The target is a bacterial protein of the glyoxalase/bleomycin resistance/dioxygenase family. The site considered here spans two helices and their neighboring loops and strands, and it mixes charged side chains, hydrophobic patches and accessible backbone.

Target sequence: MLHIAYVNVFVRDLDRATVFYRDALGLQPQYASPEHGYASFAAGGVRLGIAVPGPEQSELVGRHTGVGLEVADLEAAYERLSGLGAHFAMPPTRQPWGGFMAMVADPDGNVFYLEQVAVERS

The binder is a nanobody, with this starting sequence: DVQLVESGGGLVQAGGSLRLSCAASGFSIDKYAVYWGRQAPGKGREWVSGINPAYDKAAYASSVKGRFTISRDNAKNTLYLQMNNLKPEDTALYYCAKVRSDSSDVADSWDYDYWGQGTQVTVSS

Predicted starting complex, target first:
């Protein structure tokens, strides 16, 4: 049976991008290979990789990833990420189907959805 | 161990200036997101200004923009906040903070970051 093992996002500078995924998104670092332009982070049972593409594939940087990240309090996440310097392509917005979502960009313009979900905090 | 030690607070008249320092140890200040926050008596914490290496620029809360300047000295591993044209509403405990990155629970809360003990700034009218 197939399952998603990882998602890769293309970035211009591995060190700068690492600060975003580690500090802004709070993802736990798992692996780094600077000599190959690659690092990865734990993202809820899926690896999120960041990779510097070869020169002929630079157009892969700065795309909407289609990846959704869940948060318990989207307004608080918006305030924190904005304070950490992140650009929002869409601020926290209630969608027609009822979802409460935002779109945040990494330093290279790769865009993620942030969606508020109810989280039990025992 | 991560430590953050603030200094430079004091009593100053409105319109005056102060420079706050935050000596960091246990991490390199140029490799992590760091910021200044403040808490006035009986109020919640307010983010004031931050430097994030991911974006290579400083950011400011609207209430302080144009009056406060954040900077760092990587060789001294020290963060600074230059506060000019101080107003009575700037009276608060000022603290520096390092973003905590060892749990996904920190993405939507300032509460889990590493904080210093703070330095008091009091602005008299």
């Amino acid at each position: 049976m197939l399952h998603i093992a990882y998602v890769n996002v293309f970035v211009r500078d591995l060190d700068r991008a690492t600060v975003f995924y580690r500090d802004a998104l709070g993802l736990q670092p798992q692996y780094a290979s600077p000599e190959h332009g690659y690092a990865s982070f734990a993202a809820g049972g899926v690896r999120l990789g960041i990779a510097v593409p070869g020169p002929e594939q630079s157009e892969l940087v700065g795309r909407h990833t289609g990846v959704g990240l869940e948060v318990a309090d989207l307004e608080a996440a918006y305030e924190r990420l904005s304070g950490l310097g992140a650009h929002f392509a869409m601020p926290p917005t209630r969608q027609p189907w009822g979802g409460f979502m935002a779109m945040v960009a990494d330093p290279d313009g790769n865009v993620f959805y942030l969606e508020q979900v109810a989280v039990e905090r025992s | 161990d991560v430590q953050l030690v603030e200094s430079g607070g004091g009593l100053v008249q409105a319109g005056g200036s102060l420079r706050l320092s935050c000596a960091a140890s246990g991490f390199s200040i140029d490799k992590y997101a760091v910021y200044w926050g403040r808490q006035a008596p009986g109020k919640g914490r307010e983010w004031v200004s931050g430097i994030n290496p991911a974006y290579d620029k400083a950011a400011y809360a609207s209430s302080v923009k144009g009056r406060f300047t954040i900077s760092r000295d990587n060789a001294k591993n020290t963060l600074y906040l230059q506060m000019n044209n101080l107003k009575p509403e700037d009276t608060a405990l000022y603290y520096c903070a390092k973003v905590r990155s060892d749990s996904s629970d920190v993405a939507d809360s300032w509460d889990y970051d590493y904080w210093g003990q703070g330095t008091q700034v009091t602005v008299s009218s």

Residues are numbered sequentially along each chain, not by an antibody scheme. All structures and effects on binding come from computer prediction, and none from laboratory measurement. Each candidate is made from and compared with the best design so far, called the current lead. At first this is the starting design, which cannot be placed reliably on the target.

## Candidate 1: D108N

D108N, in the binder's CDR3 loop, is predicted to be neutral. Replacing the carboxylate with an amide removes a negative charge, but the binder still has no dependable position, so there are no contacts to interpret. The change is not kept.

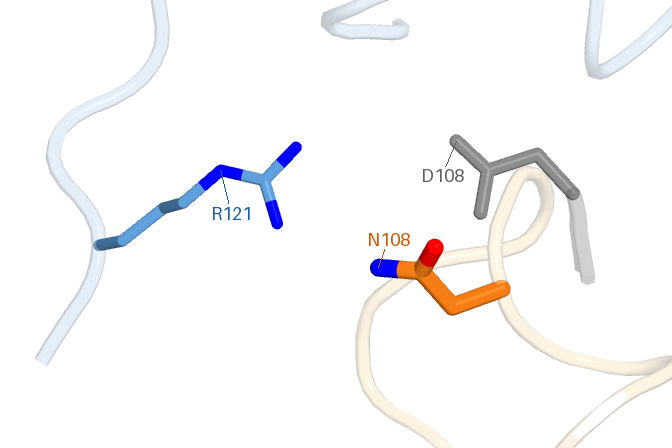
D108N near target Arg121, with the old binder laid onto the new pose; in close-ups the old side chain is gray, the new one orange and target residues blue. The close-ups each come from a single predicted structure, whose polar contacts are dashed; the discussion ignores those that don't recur across predictions.

## Candidate 2: D105K and A107V

Together, the CDR3 changes D105K and A107V are expected to enhance affinity greatly. The binder now adopts a defined pose. Its Val107 lies against target Gly26 and Arg80, while its backbone hydrogen-bonds to Arg80 and to the backbone of target Leu25. Binder Lys105 only grazes target Leu25 and Leu27.

Valine adds hydrophobic surface and favors an extended backbone, which may help seat the loop, but the charge reversal at binder position 105 could also contribute. Both changes enter the current lead.

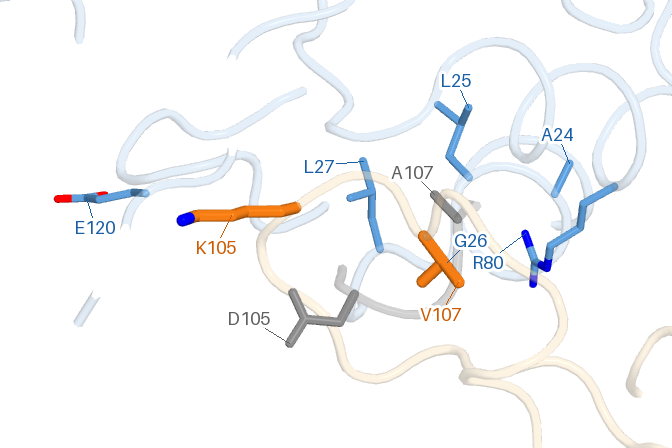
A107V and D105K, with target residues including Leu25, Gly26, Leu27 and Arg80.

## Candidate 3: Y32H

The predicted effect of Y32H, in CDR1, is positive. Histidine rests against target Arg22, as tyrosine does. In the binder's CDR3, the Ser109 backbone gains a hydrogen bond to target Arg80, while Asp108 loses a backbone bond with target Ala77. The smaller ring may fit better beside the arginine, although the contacts offer no clear explanation. His32 is carried forward.

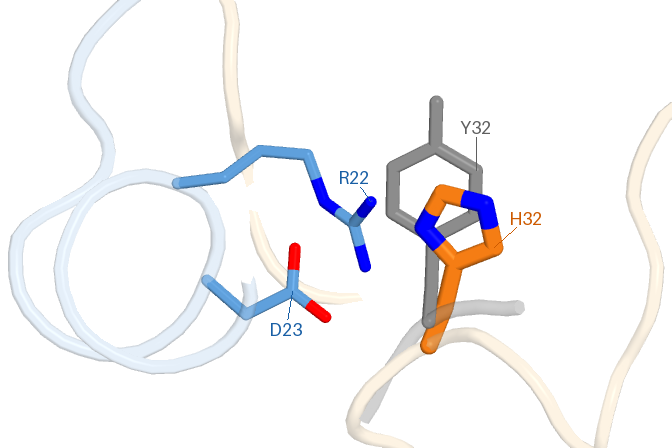
Y32H beside target Arg22 and Asp23.

## Candidate 4: Y55F and D102Y

Combining Y55F in CDR2 with D102Y in CDR3 is predicted to be very harmful. Binder Phe55 keeps tyrosine's contacts with target Gly85 and Pro107 and adds target Phe20, Ala86 and Asp106. Binder Tyr102 leans on target Gln28, which the aspartate only brushes.

However, binder Ser103 loses its backbone hydrogen bonds with target Gly26 and Gln28, as does Ser104 with target Gly44. The added packing seems a poor exchange for this backbone pairing, and the current lead stands.

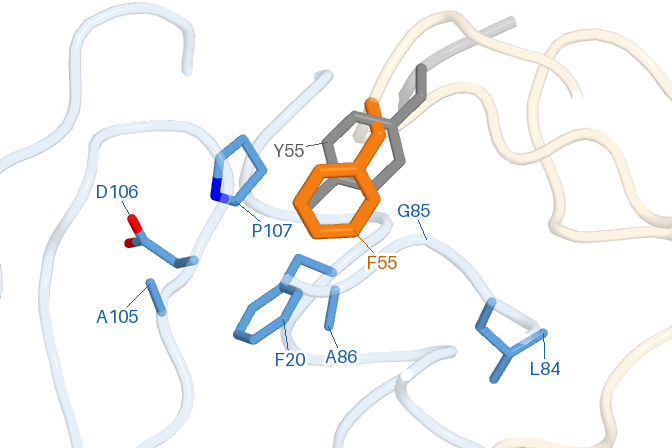
Y55F among target Phe20, Gly85, Ala86, Asp106 and Pro107.

## Candidate 5: Y55W and S101M

Y55W in CDR2 and S101M in CDR3 are expected to reduce affinity sharply. In the current lead, Tyr55 sits on target Gly85 and Pro107, and Ser101 on target Arg22. With both enlarged, no reliable complex emerges. Crowding at either position is plausible but cannot be checked, and neither change is kept.

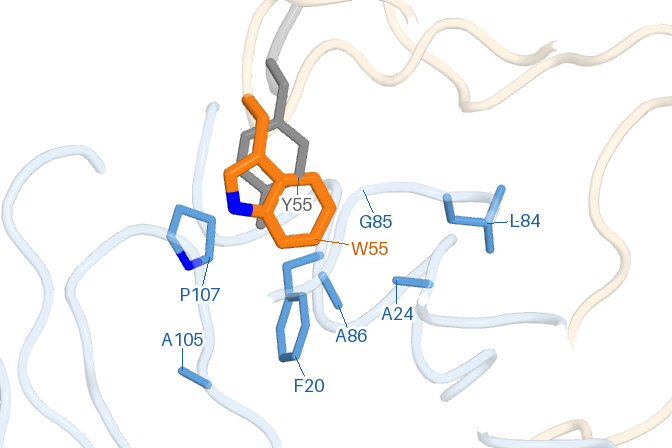
Y55W, with target Phe20, Leu84, Gly85 and Pro107 among the residues drawn.

## Candidate 6: Y55M and D108W

For Y55M with D108W, the predicted effect is strongly negative. Binder Met55 scarcely reaches the target Gly85 and Pro107 surface that tyrosine covers. Binder Trp108 spreads over target Val71, Ala76, Ala77, Arg80 and Leu81, but gives up aspartate's hydrogen bonds to the backbone of target Ala72 and Asp73.

The binder also loses the Ser103 pairing and the His32 contact with target Arg22, suggesting a disturbance well beyond the changed residues. The pair is discarded.

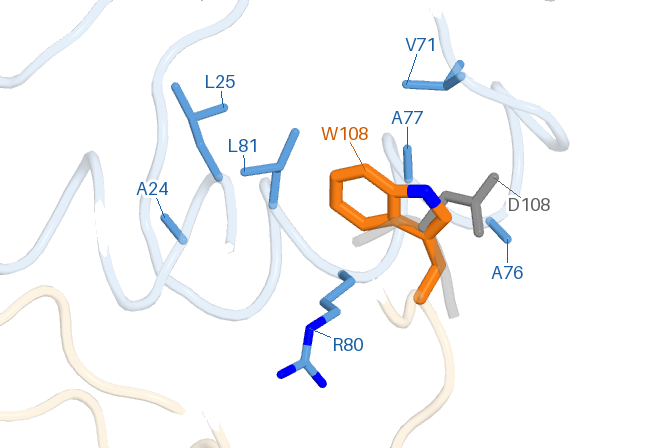
D108W against target Val71, Ala76, Ala77, Arg80 and Leu81.

## Candidate 7: A54L and D108S

A54L in CDR2, paired with D108S in CDR3, is predicted to be harmful. Where binder Ala54 touches target Val19, leucine also reaches target Phe20, Gly85 and Pro107. Binder Tyr55 loses those last two partners, so leucine appears to displace its neighbor. Binder Ser108 still touches target Ala77, but lacks aspartate's contact with Val71 and its hydrogen bonds to the target backbone. The current lead is unchanged.

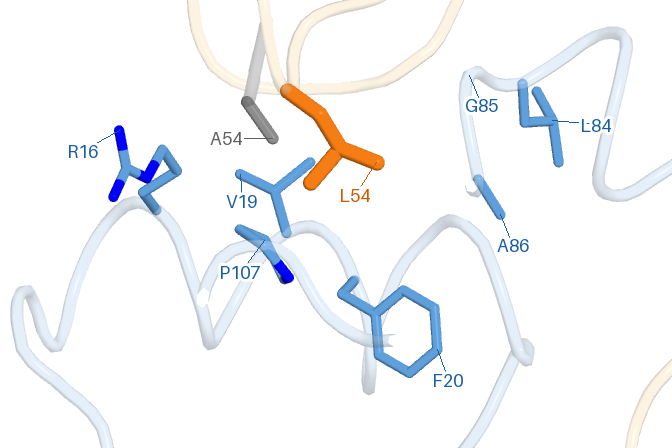
A54L near target Val19, Phe20, Gly85 and Pro107.

## Candidate 8: H32Y and R100S

The reversion H32Y and the CDR3 change R100S are together expected to reduce affinity substantially. Binder residue 32 still lies on target Arg22. Binder Arg100 skims target Arg22, Asp23, Gly26 and Arg80, and serine skims only the first two. The backbone pairing of binder Ser103 and Ser104 disappears.

Candidate 3 suggests that the reversion bears part of the cost, and Arg100 may help shape CDR3 despite its faint contacts. Both changes are dropped.

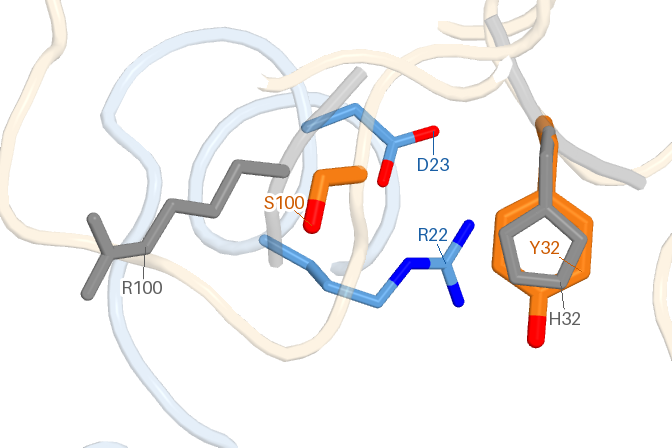
H32Y and R100S with target Arg22 and Asp23.

## Candidate 9: S104T

S104T, in CDR3, is predicted to be harmless, with no clear gain. Like serine, threonine touches target Ala42 and pairs with the backbone of target Gly44. There appears to be room for the extra methyl group, but the current lead retains serine.

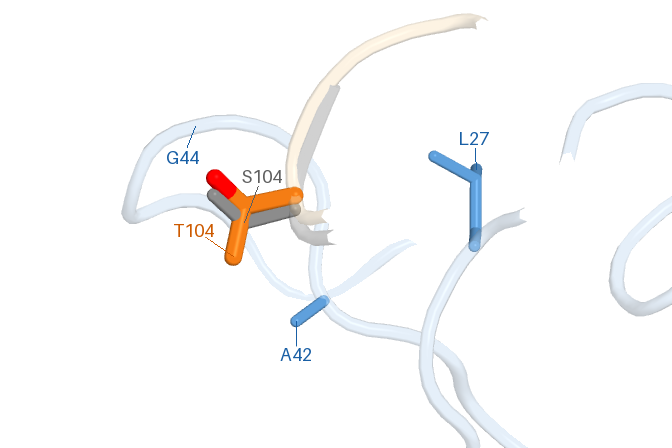
S104T beside target Leu27, Ala42 and Gly44.

## Candidate 10: S103F and Y112E

The CDR3 changes S103F and Y112E have a strongly negative predicted effect. Binder Phe103 keeps the backbone bond with target Gln28 but loses the one with Gly26. Binder Tyr112 makes glancing contact with target Arg121, whereas glutamate finds no lasting partner. A bulky ring may distort the paired segment, or the new charge may unsettle the base of the loop. Neither change is adopted.

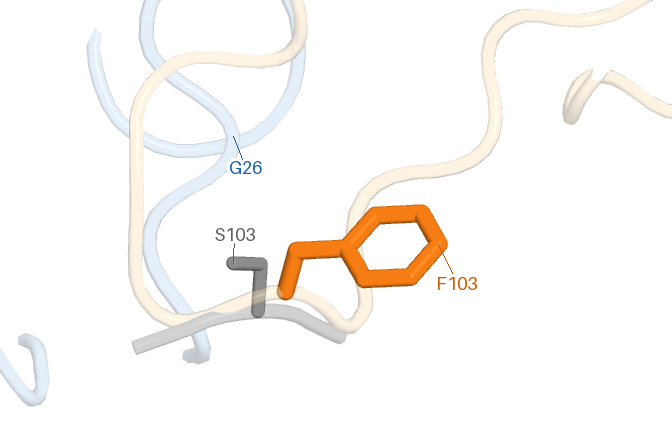
S103F next to target Gly26.

## Candidate 11: V99Y and R100L

Making V99Y and R100L at the start of CDR3 is expected to reduce affinity. Binder Tyr99 keeps valine's contacts with target Asp23 and Leu84 and adds Arg80, while binder Leu100 stays as peripheral as arginine. Binder Trp110 loses its contact with target Leu84, and binder Ser109 its bond to target Arg80. The tyrosine may be competing with the tryptophan for space. The current lead remains.

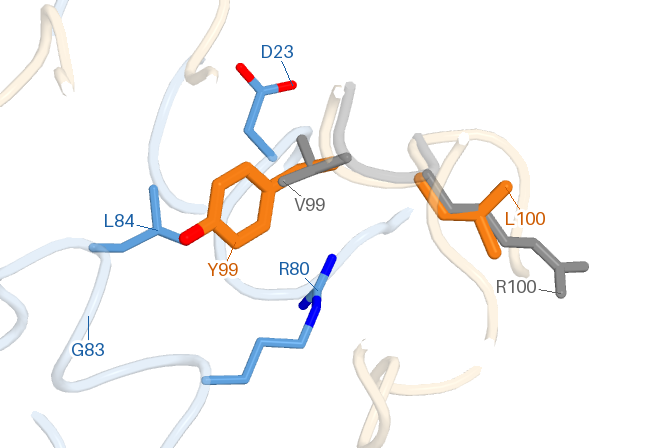
V99Y and R100L with target Asp23, Arg80, Gly83 and Leu84.

## Candidate 12: K31D and S104L

K31D in CDR1 with S104L in CDR3 is predicted to be highly harmful. Binder residue 31 bonds to target Arg22 through its backbone, and that bond survives the charge reversal. Binder Leu104, however, leaves target Ala42 and Gly44. The neighboring Ser103 pairing breaks, and binder Val106 lifts off target Leu25.

Leucine may be too large for a place that accepts serine and threonine, although a cost from K31D cannot be excluded. The pair is set aside.

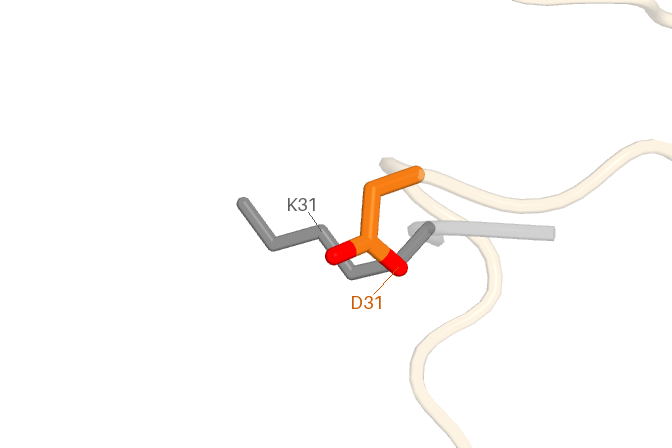
K31D, with no target residue close enough to be drawn.

## Candidate 13: V106W and D108L

A large reduction in affinity is expected from V106W and D108L, both in CDR3. Binder Val106 nestles among target Leu25, Leu69 and Val71; tryptophan loses Leu69 and reaches target Gly26 and Leu81 instead. Binder Leu108 touches target Ala77 and Arg80, but its side chain cannot replace aspartate's hydrogen bonds. The pairing at binder positions 103 and 104 is lost too, perhaps because the added bulk shifts the loop. Neither change is retained.

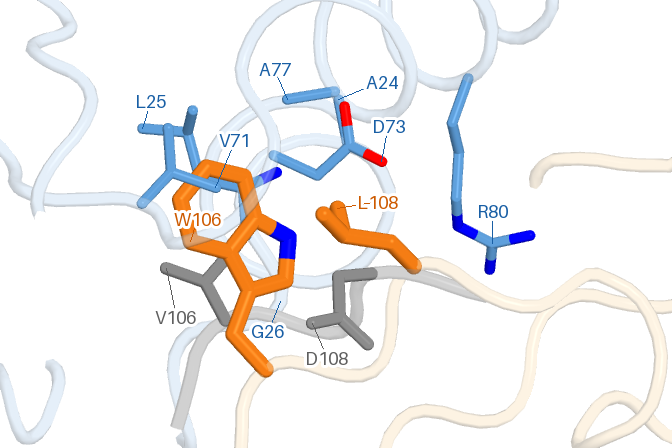
V106W and D108L near target Leu25, Gly26, Val71, Ala77 and Arg80, with the old binder laid onto the new pose.

## Candidate 14: V99P and S104T

V99P combined with S104T is predicted to be helpful. Binder Pro99 preserves valine's contacts with target Asp23 and Leu84, and Thr104 preserves serine's with target Ala42 and Gly44. Binder Tyr35 now meets target Leu84 and binder Trp110 meets target Gly83, although binder Ser109 loses its bond to target Arg80.

Since S104T alone is neutral in candidate 9, the gain probably depends on proline, by itself or with threonine. Its ring restricts the backbone and may steady the base of CDR3. Both changes join the current lead.

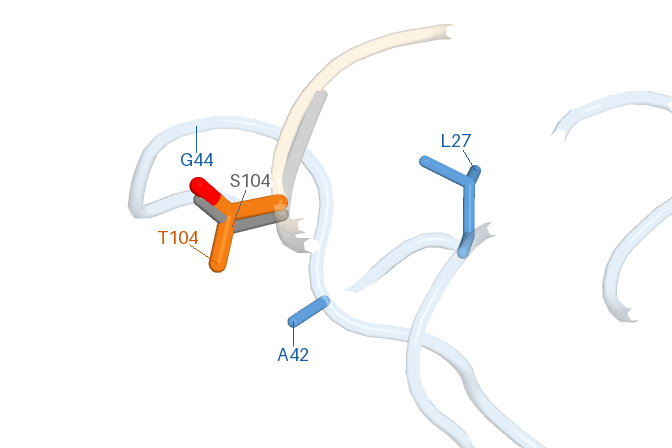
S104T with target Leu27, Ala42 and Gly44.

## Candidate 15: S103H and D108Y

With S103H and D108Y, the predicted effect is markedly negative. Binder His103 forfeits the backbone bonds with target Gly26 and Gln28. Binder Tyr108 lies along target Ala72, Asp73, Ala76 and Ala77 without aspartate's hydrogen bonds, and binder Val107 loses its bond to target Arg80. Rings again seem poor substitutes for these small polar residues, though their separate costs are unknown. The current lead holds.

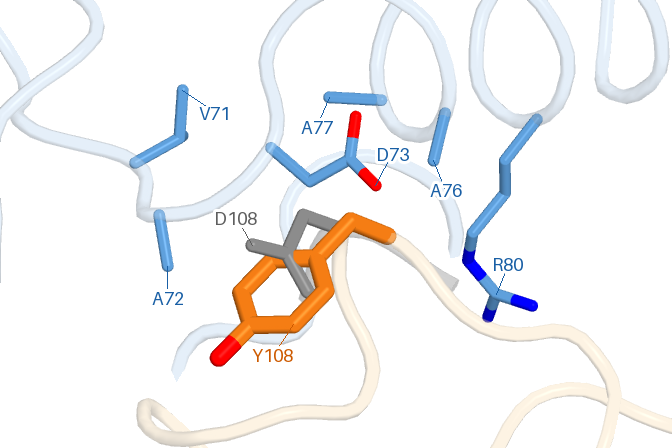
D108Y among target Val71, Ala72, Asp73, Ala76, Ala77 and Arg80.

## Candidate 16: S101K and K105Q

The CDR3 changes S101K and K105Q are expected to reduce affinity considerably. Binder Lys101 touches target Arg22, as serine does, but brings like charges together. Binder Gln105 loses lysine's faint contact with target Leu25 and Leu27. Binder Ser103, Asp108 and Trp110 also lose their respective holds on target Gly26, Val71 and Gly83. Repulsion or an altered loop shape could be responsible, and the changes are not kept.

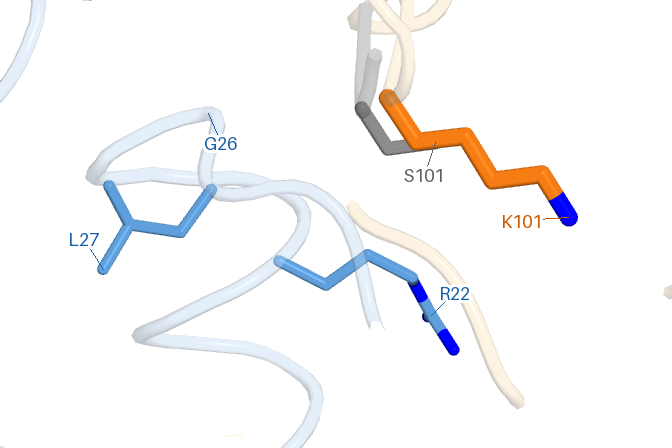
S101K near target Arg22, Gly26 and Leu27.

## What the target wants from a binder

The best design is candidate 14, which carries Y32H, V99P, S104T, D105K and A107V. Its interface is modelled with confidence, and its predicted binding is far better than that of the starting design.

Final sequence: DVQLVESGGGLVQAGGSLRLSCAASGFSIDKHAVYWGRQAPGKGREWVSGINPAYDKAAYASSVKGRFTISRDNAKNTLYLQMNNLKPEDTALYYCAKPRSDSTKVVDSWDYDYWGQGTQVTVSS

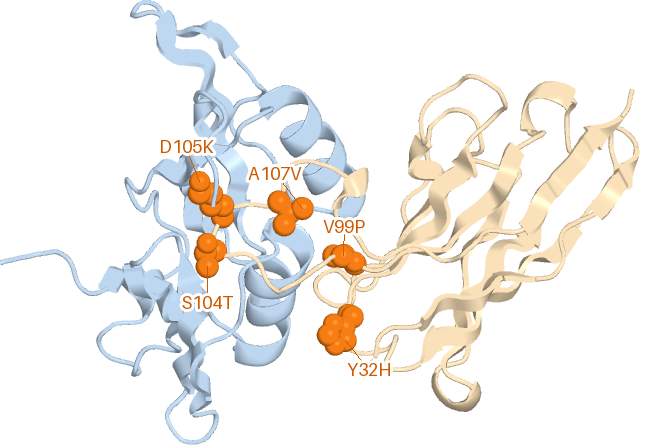
The whole final complex, with the target pale blue, the binder pale orange and side chains that differ from the start as orange spheres.

The predictions favor a CDR3 that pairs backbone to backbone with the target: binder Ser103 with target Gly26 and Gln28, Thr104 with target Gly44, and Val107 with target Leu25. Small side chains suit this stretch, with serine at 103, serine or threonine at 104, and valines at 106 and 107 around target Leu25. Binder Lys105 is worth retaining alongside Val107. At binder position 108, aspartate supplies hydrogen bonds to the backbone of target Ala72 and Asp73.

Around this core, the favored binder places Pro99, Tyr35, Asn52 and Trp110 against target Leu84, and Asp113 in a salt bridge with target Arg80. Its His32 both packs against and hydrogen-bonds to target Arg22. In CDR2, a small Ala54 on target Val19 appears to leave room for Tyr55 to cover target Gly85 and Pro107.

The predictions disfavor added bulk in the paired segment, loss of the binder's Asp108 hydrogen bonds and, more tentatively, positive charge at binder position 101. These lessons come from double changes, so blame for any single residue is uncertain. Still, every strongly disfavored candidate with a defined pose loses the bond between binder Ser103 and target Gly26, which suggests preserving the backbone pairing before seeking more side-chain contact.